# Reading an antibody interface with acylphosphatase

The target is acylphosphatase: MRLTALVSGHVQGVGYRLFVQRYARDLGLHGYAENLSDGKVEVIAEGDEDALNRLLHWLRRGPPHARVQAVDTQYSEETGLREFHIY

The starting antibody Fv, with each chain numbered sequentially: VH: QVQLQQSGPRLVRPSQTLSLTCAISGDSVSGAFVFWSWIRQSPSRGLEWLGRTLYLDKWFNDYAVSVKSRITVNPDTSRNQFTLQLNSVTPEDTALYYCARWAFYGEDDPEGPKMYWGQGTLVTVSS VL: QSALTQPASVSGSPGQSITISCTGTSSNIGGSPNINWYQQHPDKAPKVLLYEVNKRPSGVSSRFSGSKSGNTASLTISGLQAEDQADYHCSSKASSGKTVFGGGTKLTVL

In silico complex, binder last:
């Protein structure tokens, strides 16, 4: 299964993508976290549905210096991403 | 400095419940970005991860498939500890049991993850 | 039976290099970045030796290195020393934060 999440708030320049990478890897998820030009972070994660739902809790929390205002989500079929990268 | 102190019985009869406690000093069981785990080791099976608890916006538990029907890991914030309960034990549950702390997120990435272990408790399941 | 396969034992002489393998599947080794190695001396708890395939925590000698190719992760110990005599365990994340271990490898330094 694939989760596409769009994270809004004070989420760039605060270690958010590294935070996401670490917990996605703990959950055995594959994909990436990417800063967007509008100040949001896009998170693409593929794997087990329970792991994806767990990652969503981490996305809403964020690291200590982040302020997460919204996490917009969409579920879809996985495409076979490998590893978990930061862009 | 974080320390984990284990306590519990060393002999348990078959069919009973094995209960172990891990008391934490130098950290909070509800601390962010840490996992509180139980791991056991036996000569025949080596290291086996049993389960964990963690706090984020609520408590989450994860259990190994092999013990999922018999295991509970409970945090206790008032005593700053977490417990293992393993129901319906058999002699195959005889092992050295460890509690452990694994921290994932920190500001000092060059040090890598920090993992703390309790002293270990050898539990024998025998009539 | 362990989810990850390690040789039961390996041996080497002081100064040599040795490699310990950890073989699994595409889901738990091949595609997984979460491969850890632990060193365990007798009567002691395991200690993290490597994490995320090849990263060393502070205080771990550069003689220890890790790699992954296909569905096999490898721990290499160069310049073998007597204190390296220990048990070595690999681990990976299976799913939803679940950890699986290899069966362990006993390293004997001759």

All structures and outcomes described here are computed predictions that no measurement has verified.

## The CDR2 loops and their neighbours

The first mutant, heavy-chain Leu56→Asp + Phe104→Tyr, has far weaker predicted binding than the start, which remains the working design. Leu56, in CDR-H2, lies against target His57, Trp58 and Arg61, while Phe104, in CDR-H3, meets target Tyr23 and Asp26. The mutant cannot be placed reliably, so its contacts are unknown. Burying a charge where leucine sat could be costly, but this pairing cannot separate the mutations.

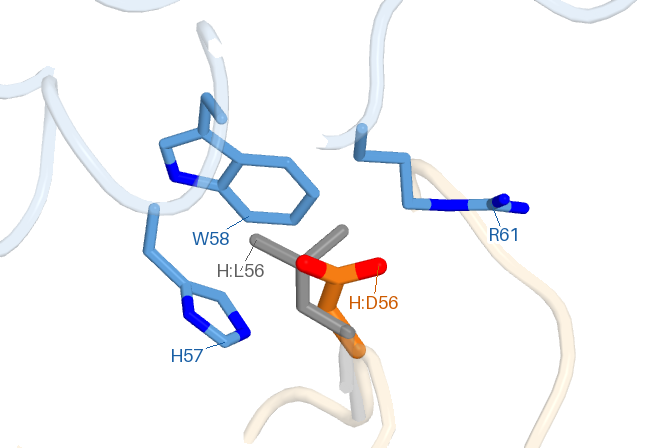
Heavy-chain Leu56→Asp beside target His57, Trp58 and Arg61, with the old side chain gray, the new one orange and target residues blue. The close-ups each come from a single predicted structure, whose polar contacts are dashed; the discussion ignores those that don't recur across predictions.

With light-chain Lys55→Asn, predicted binding is stronger, and the mutant becomes the working design. The CDR-L2 lysine holds a positive charge near target Arg25, whereas asparagine makes no lasting target contact. The gain probably comes from relieving repulsion, which requires no new bond.

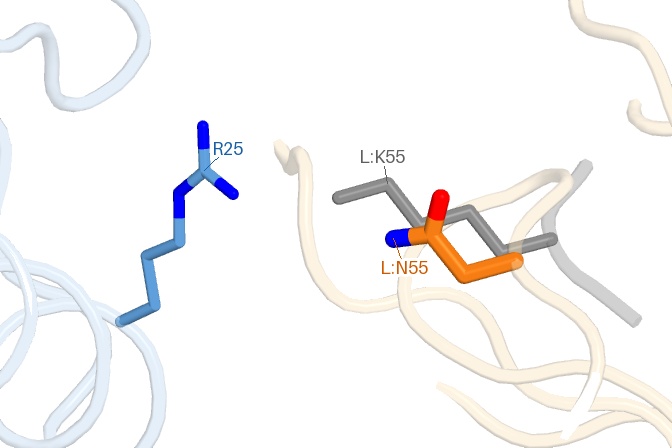
Light-chain Lys55→Asn near target Arg25.

Heavy-chain Arg52→Trp makes predicted binding far weaker and is dropped. This CDR-H2 arginine also sits near a like charge, target Arg54, but it forms a salt bridge with target Asp26. With tryptophan, the model finds no dependable arrangement of the complex. Losing the bridge and accommodating a bulky ring plausibly outweigh any relief from repulsion.

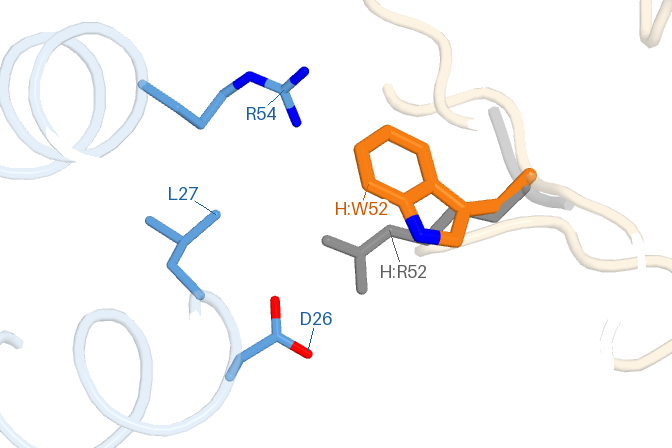
Heavy-chain Arg52→Trp, overlaid on the earlier design's pose, with target Asp26, Leu27 and Arg54.

## The CDR3 loops

Light-chain Ser96→Tyr leaves predicted binding about the same, so serine stays in CDR-L3. Serine hydrogen-bonds to target Asp48; tyrosine bonds to target Asp48 and Asp50 and rests against both and Ala51. Nearby, light-chain Gly97 gains a backbone hydrogen bond with target Asp26, while light-chain Lys93 loses its packing there. These changes may simply cancel.

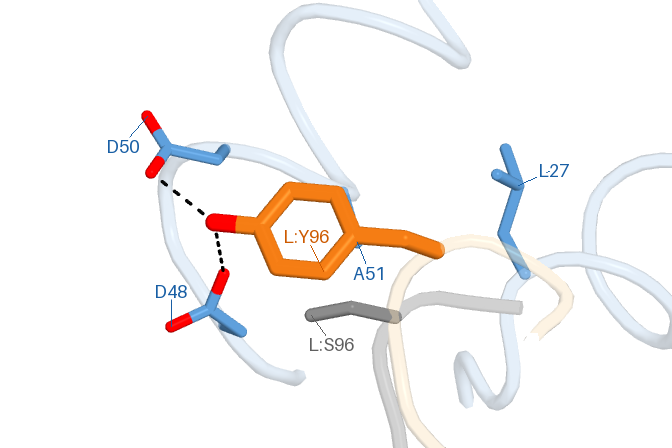
Light-chain Ser96→Tyr with target Leu27, Asp48, Asp50 and Ala51.

For heavy-chain Gly112→Pro, the prediction is stronger binding, and the mutation is carried forward. The CDR-H3 glycine has no persistent target contact, and proline only grazes target Arg22. However, the backbones of heavy-chain Phe104 and Glu111 now hydrogen-bond to that arginine, and light-chain Pro33 settles against target Glu83. Because proline restricts backbone motion, it may act by holding the loop in a useful shape.

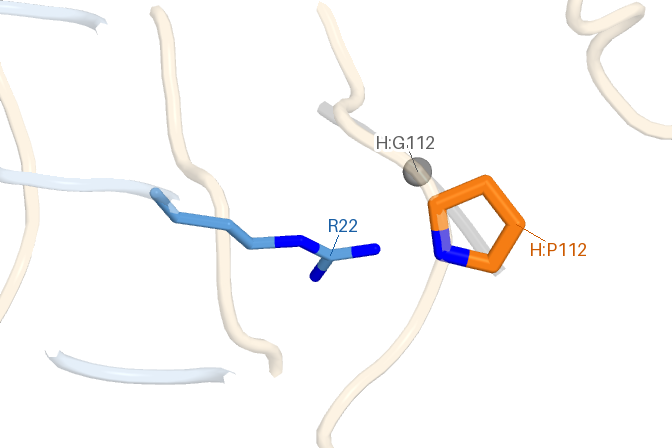
Heavy-chain Gly112→Pro near target Arg22.

## The CDR1 loops

Heavy-chain Phe35→Met + light-chain Gly31→Ala gives weaker predicted binding, and neither is kept. In CDR-H1, methionine retains phenylalanine's contacts with target Tyr23 and Asp26 but misses Trp58. In CDR-L1, glycine's backbone hydrogen bonds to target His30 and Glu83 give way to alanine resting on His30. Heavy-chain Phe104 and Tyr105 also lose packing against target Arg22 and Tyr23, respectively. Either mutation could be responsible.

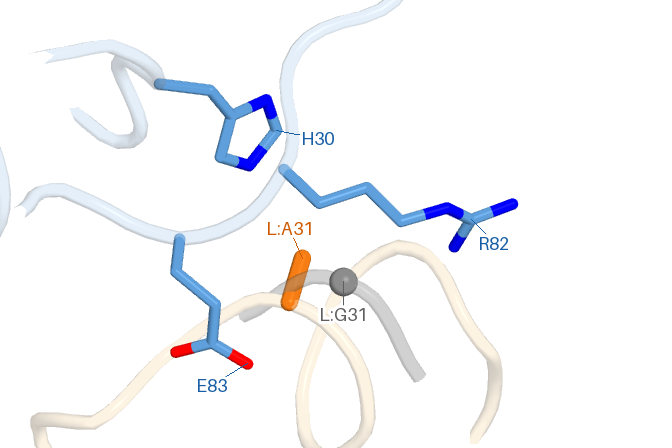
Light-chain Gly31→Ala with target His30, Arg82 and Glu83.

Light-chain Gly31→Asn, tested alone, makes little difference to predicted binding, and glycine remains. Asparagine preserves the backbone bond to target His30, loses the one to Glu83, and both touches and hydrogen-bonds to target Arg82. The position apparently has room for a side chain, which casts suspicion on the previous mutant's methionine without settling the matter.

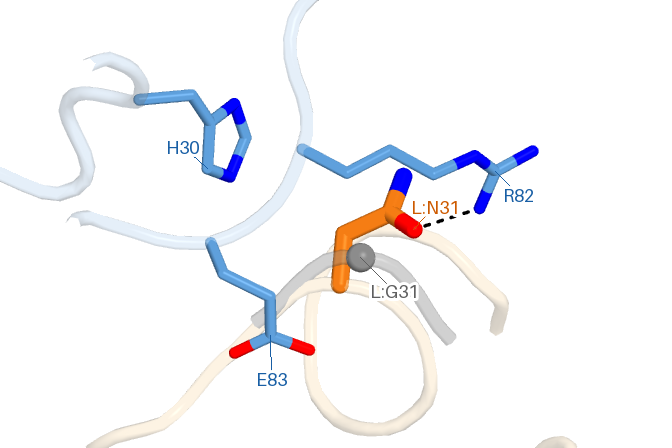
Light-chain Gly31→Asn with target His30, Arg82 and Glu83.

After light-chain Pro33→Asp, predicted binding is stronger, and aspartate joins the working design. Like proline, it lies against target Arg25 and Glu83, but it adds a salt bridge to Arg25 and a hydrogen bond to the backbone of target Phe84. These seem to outweigh having the negative Glu83 nearby. Together with light-chain Lys55→Asn, this suggests that target Arg25 rewards less positive surroundings.

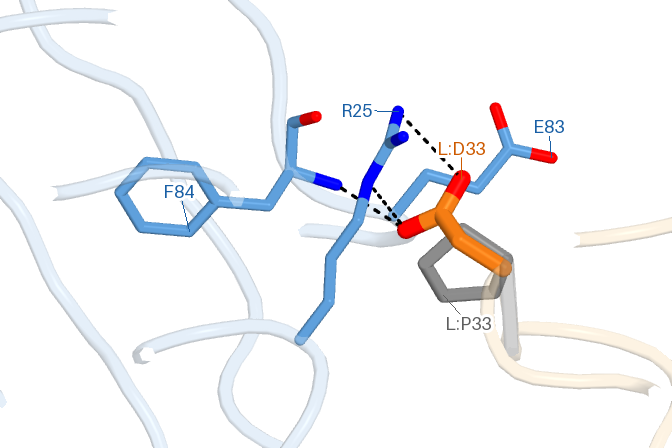
Light-chain Pro33→Asp with target Arg25, Glu83 and Phe84.

## Across the target's helices

Heavy-chain Phe104→Tyr, now on its own, leaves predicted binding essentially level and is not adopted. Both rings contact target Arg22, Tyr23 and Asp26, and the backbone bond to Arg22 persists. The new hydroxyl bonds to target Asp26, while heavy-chain Phe33 loses its backbone bond to target Tyr23. This tolerance points to heavy-chain Leu56→Asp as the first mutant's likelier problem, although the working design has since changed.

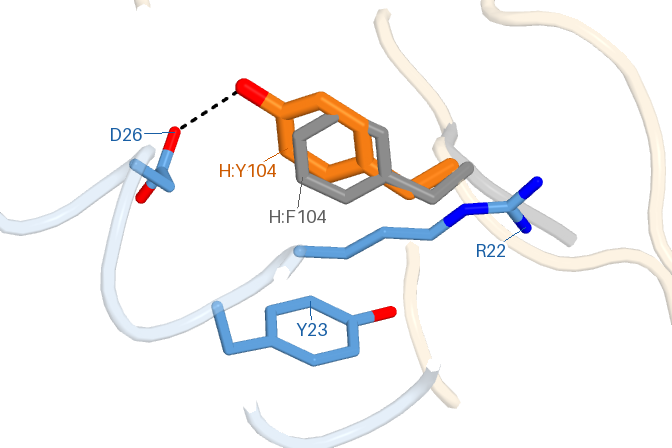
Heavy-chain Phe104→Tyr with target Arg22, Tyr23 and Asp26.

The CDR-H2 mutant heavy-chain Asp57→Thr is predicted to bind more weakly, so aspartate stays. Threonine still hydrogen-bonds to target His57 but no longer nestles against it. Hydrogen bonds also disappear between heavy-chain Phe33 and target Tyr23, and between light-chain Ser96 and target Asp48. A poorer local fit may be shifting the wider interface.

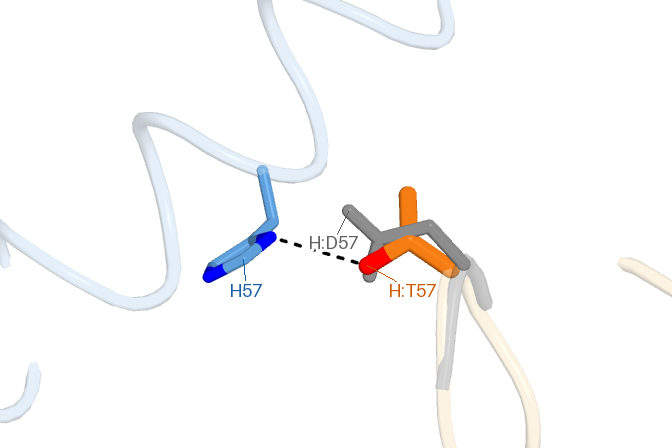
Heavy-chain Asp57→Thr beside target His57.

Combining heavy-chain Phe33→Met + light-chain Asn34→Tyr makes predicted binding far weaker, and the pair is discarded. In CDR-H1, Phe33 spans target Phe19, Tyr23, Trp58, Arg61 and Pro64; methionine misses Trp58 and Arg61. In CDR-L1, tyrosine still touches target Arg25 but lacks asparagine's hydrogen bond to its backbone. Heavy-chain Tyr105 also loses its packing on target Tyr23. Both sites give something up, so neither can take sole blame.

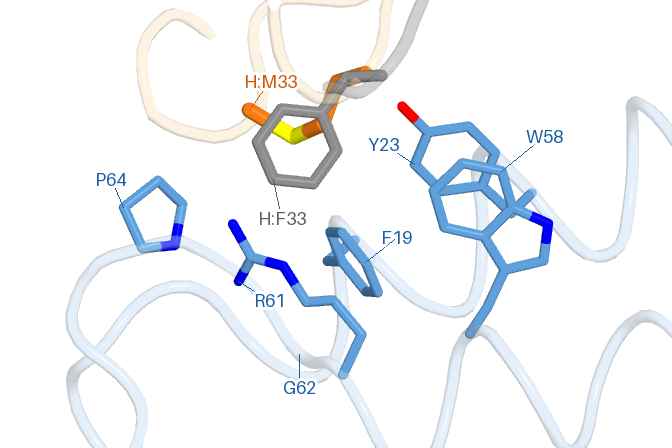
Heavy-chain Phe33→Met with target Phe19, Tyr23, Trp58, Arg61, Gly62 and Pro64.

With heavy-chain Phe35→Tyr + light-chain Asp33→Thr, predicted binding is much weaker, and the working design stands. Tyrosine gains a hydrogen bond to target Asp26 but, like methionine at this position, loses target Trp58. Threonine replaces the salt bridge to target Arg25 with a hydrogen bond and gives up the bond to target Phe84. The new polar contacts appear to be poor compensation, though each mutation's share is unknown.

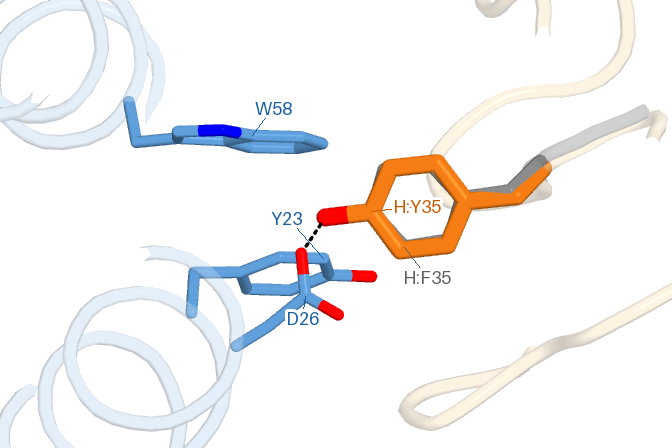
Heavy-chain Phe35→Tyr with target Tyr23, Asp26 and Trp58.

## Around CDR-H3 and the light-chain edge

Heavy-chain Pro112→Lys + light-chain Ser95→Thr yields far weaker predicted binding and is set aside. Neither proline nor lysine holds a steady target contact here, and the CDR-L3 mutation merely trades a glancing touch on target Asp48 for one on Leu27. These contacts do not explain the result. Elsewhere, light-chain Glu52 gains a salt bridge to target Arg22, but heavy-chain Phe33 loses its bond to target Tyr23 and its packing on Trp58 and Arg61. A changed loop shape is one possible cause.

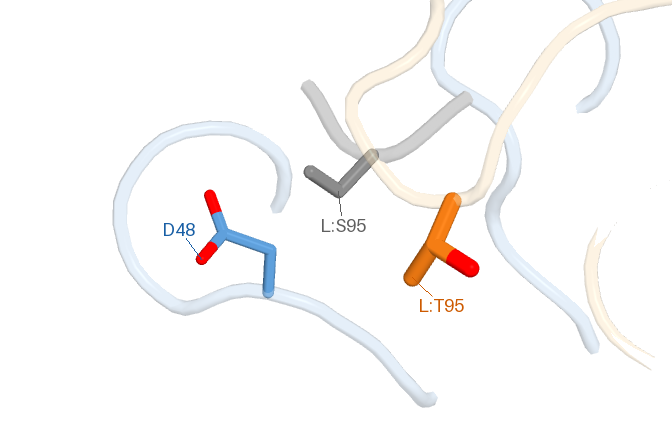
Light-chain Ser95→Thr near target Asp48.

For heavy-chain Leu54→Tyr + Phe104→Pro, predicted binding is stronger, and both enter the working design. In CDR-H2, tyrosine keeps leucine's contact with target Trp58 and adds a hydrogen bond to target Arg54. Proline gives up packing on target Arg22 and Asp26 but retains Tyr23 and the backbone bond to Arg22. Heavy-chain Tyr105 now reaches target Leu18 and Pro63, while heavy-chain Phe33 exchanges target Trp58 for Pro63. The gain could reflect the new bond, a reshaped CDR-H3, or both.

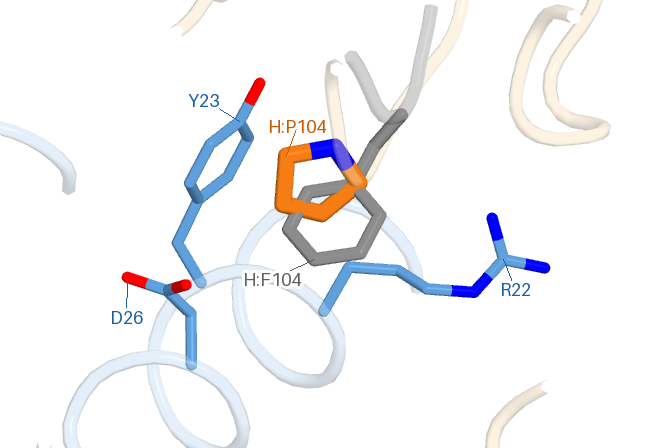
Heavy-chain Phe104→Pro with target Arg22, Tyr23 and Asp26.

Light-chain Gly31→Leu leaves predicted binding practically unchanged and is not kept. Leucine retains the backbone bond to target His30, adds one with target Glu83, and leans on target His30 and Arg82. As with asparagine here, new contacts bring no clear benefit.

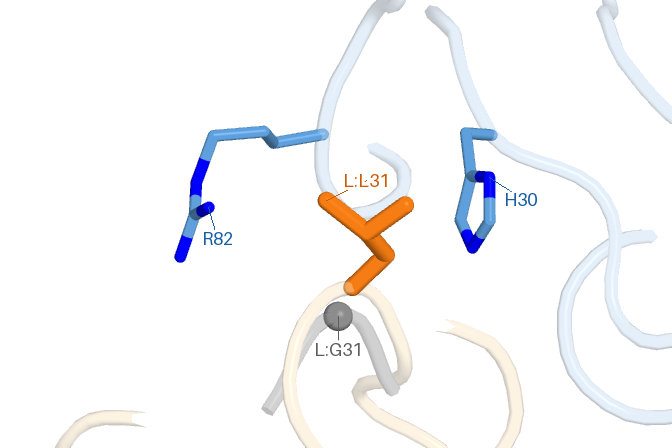
Light-chain Gly31→Leu with target His30 and Arg82.

## The whole interface

The best design overall carries heavy-chain Leu54→Tyr + Phe104→Pro + Gly112→Pro and light-chain Pro33→Asp + Lys55→Asn. Its predicted binding is far stronger than the start's, and its interface is modelled with confidence.

Its sequence is: VH: QVQLQQSGPRLVRPSQTLSLTCAISGDSVSGAFVFWSWIRQSPSRGLEWLGRTYYLDKWFNDYAVSVKSRITVNPDTSRNQFTLQLNSVTPEDTALYYCARWAPYGEDDPEPPKMYWGQGTLVTVSS VL: QSALTQPASVSGSPGQSITISCTGTSSNIGGSDNINWYQQHPDKAPKVLLYEVNNRPSGVSSRFSGSKSGNTASLTISGLQAEDQADYHCSSKASSGKTVFGGGTKLTVL

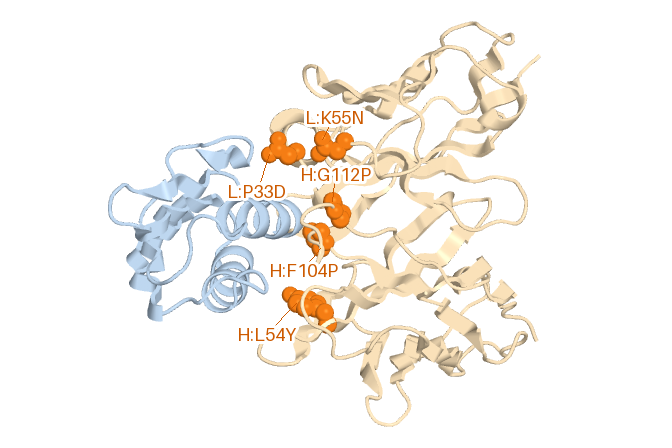
The final complex, with the target pale blue, the binder pale orange and side chains that differ from the start as orange spheres.

The predictions favor aromatic and nonpolar side chains over the target patch formed by Phe19, Tyr23, Trp58, Pro63 and Pro64. Heavy-chain Phe33, Phe35, Tyr54, Leu56 and Tyr105 supply them. In heavy-chain CDR-H3, proline is favored at 112 and, at least alongside Tyr54, suits 104, perhaps by setting the loop's shape.

Around that patch, the predictions favor complementary charges. Light-chain Asp33 and Glu52 face target Arg25, while heavy-chain Arg52 and light-chain Lys93 face target Asp26. Small polar residues complete the fit, with heavy-chain Asp57 against target His57 and light-chain Asn34 bonding to the backbone of target Arg25.

The predictions argue against a positive charge near target Arg25, against trading heavy-chain Arg52 for a bulky ring and, less certainly because those mutations came in pairs, against disturbing heavy-chain Phe33, Phe35 or Leu56. Larger side chains at light-chain positions 31 and 96 make new contacts without making predicted binding stronger.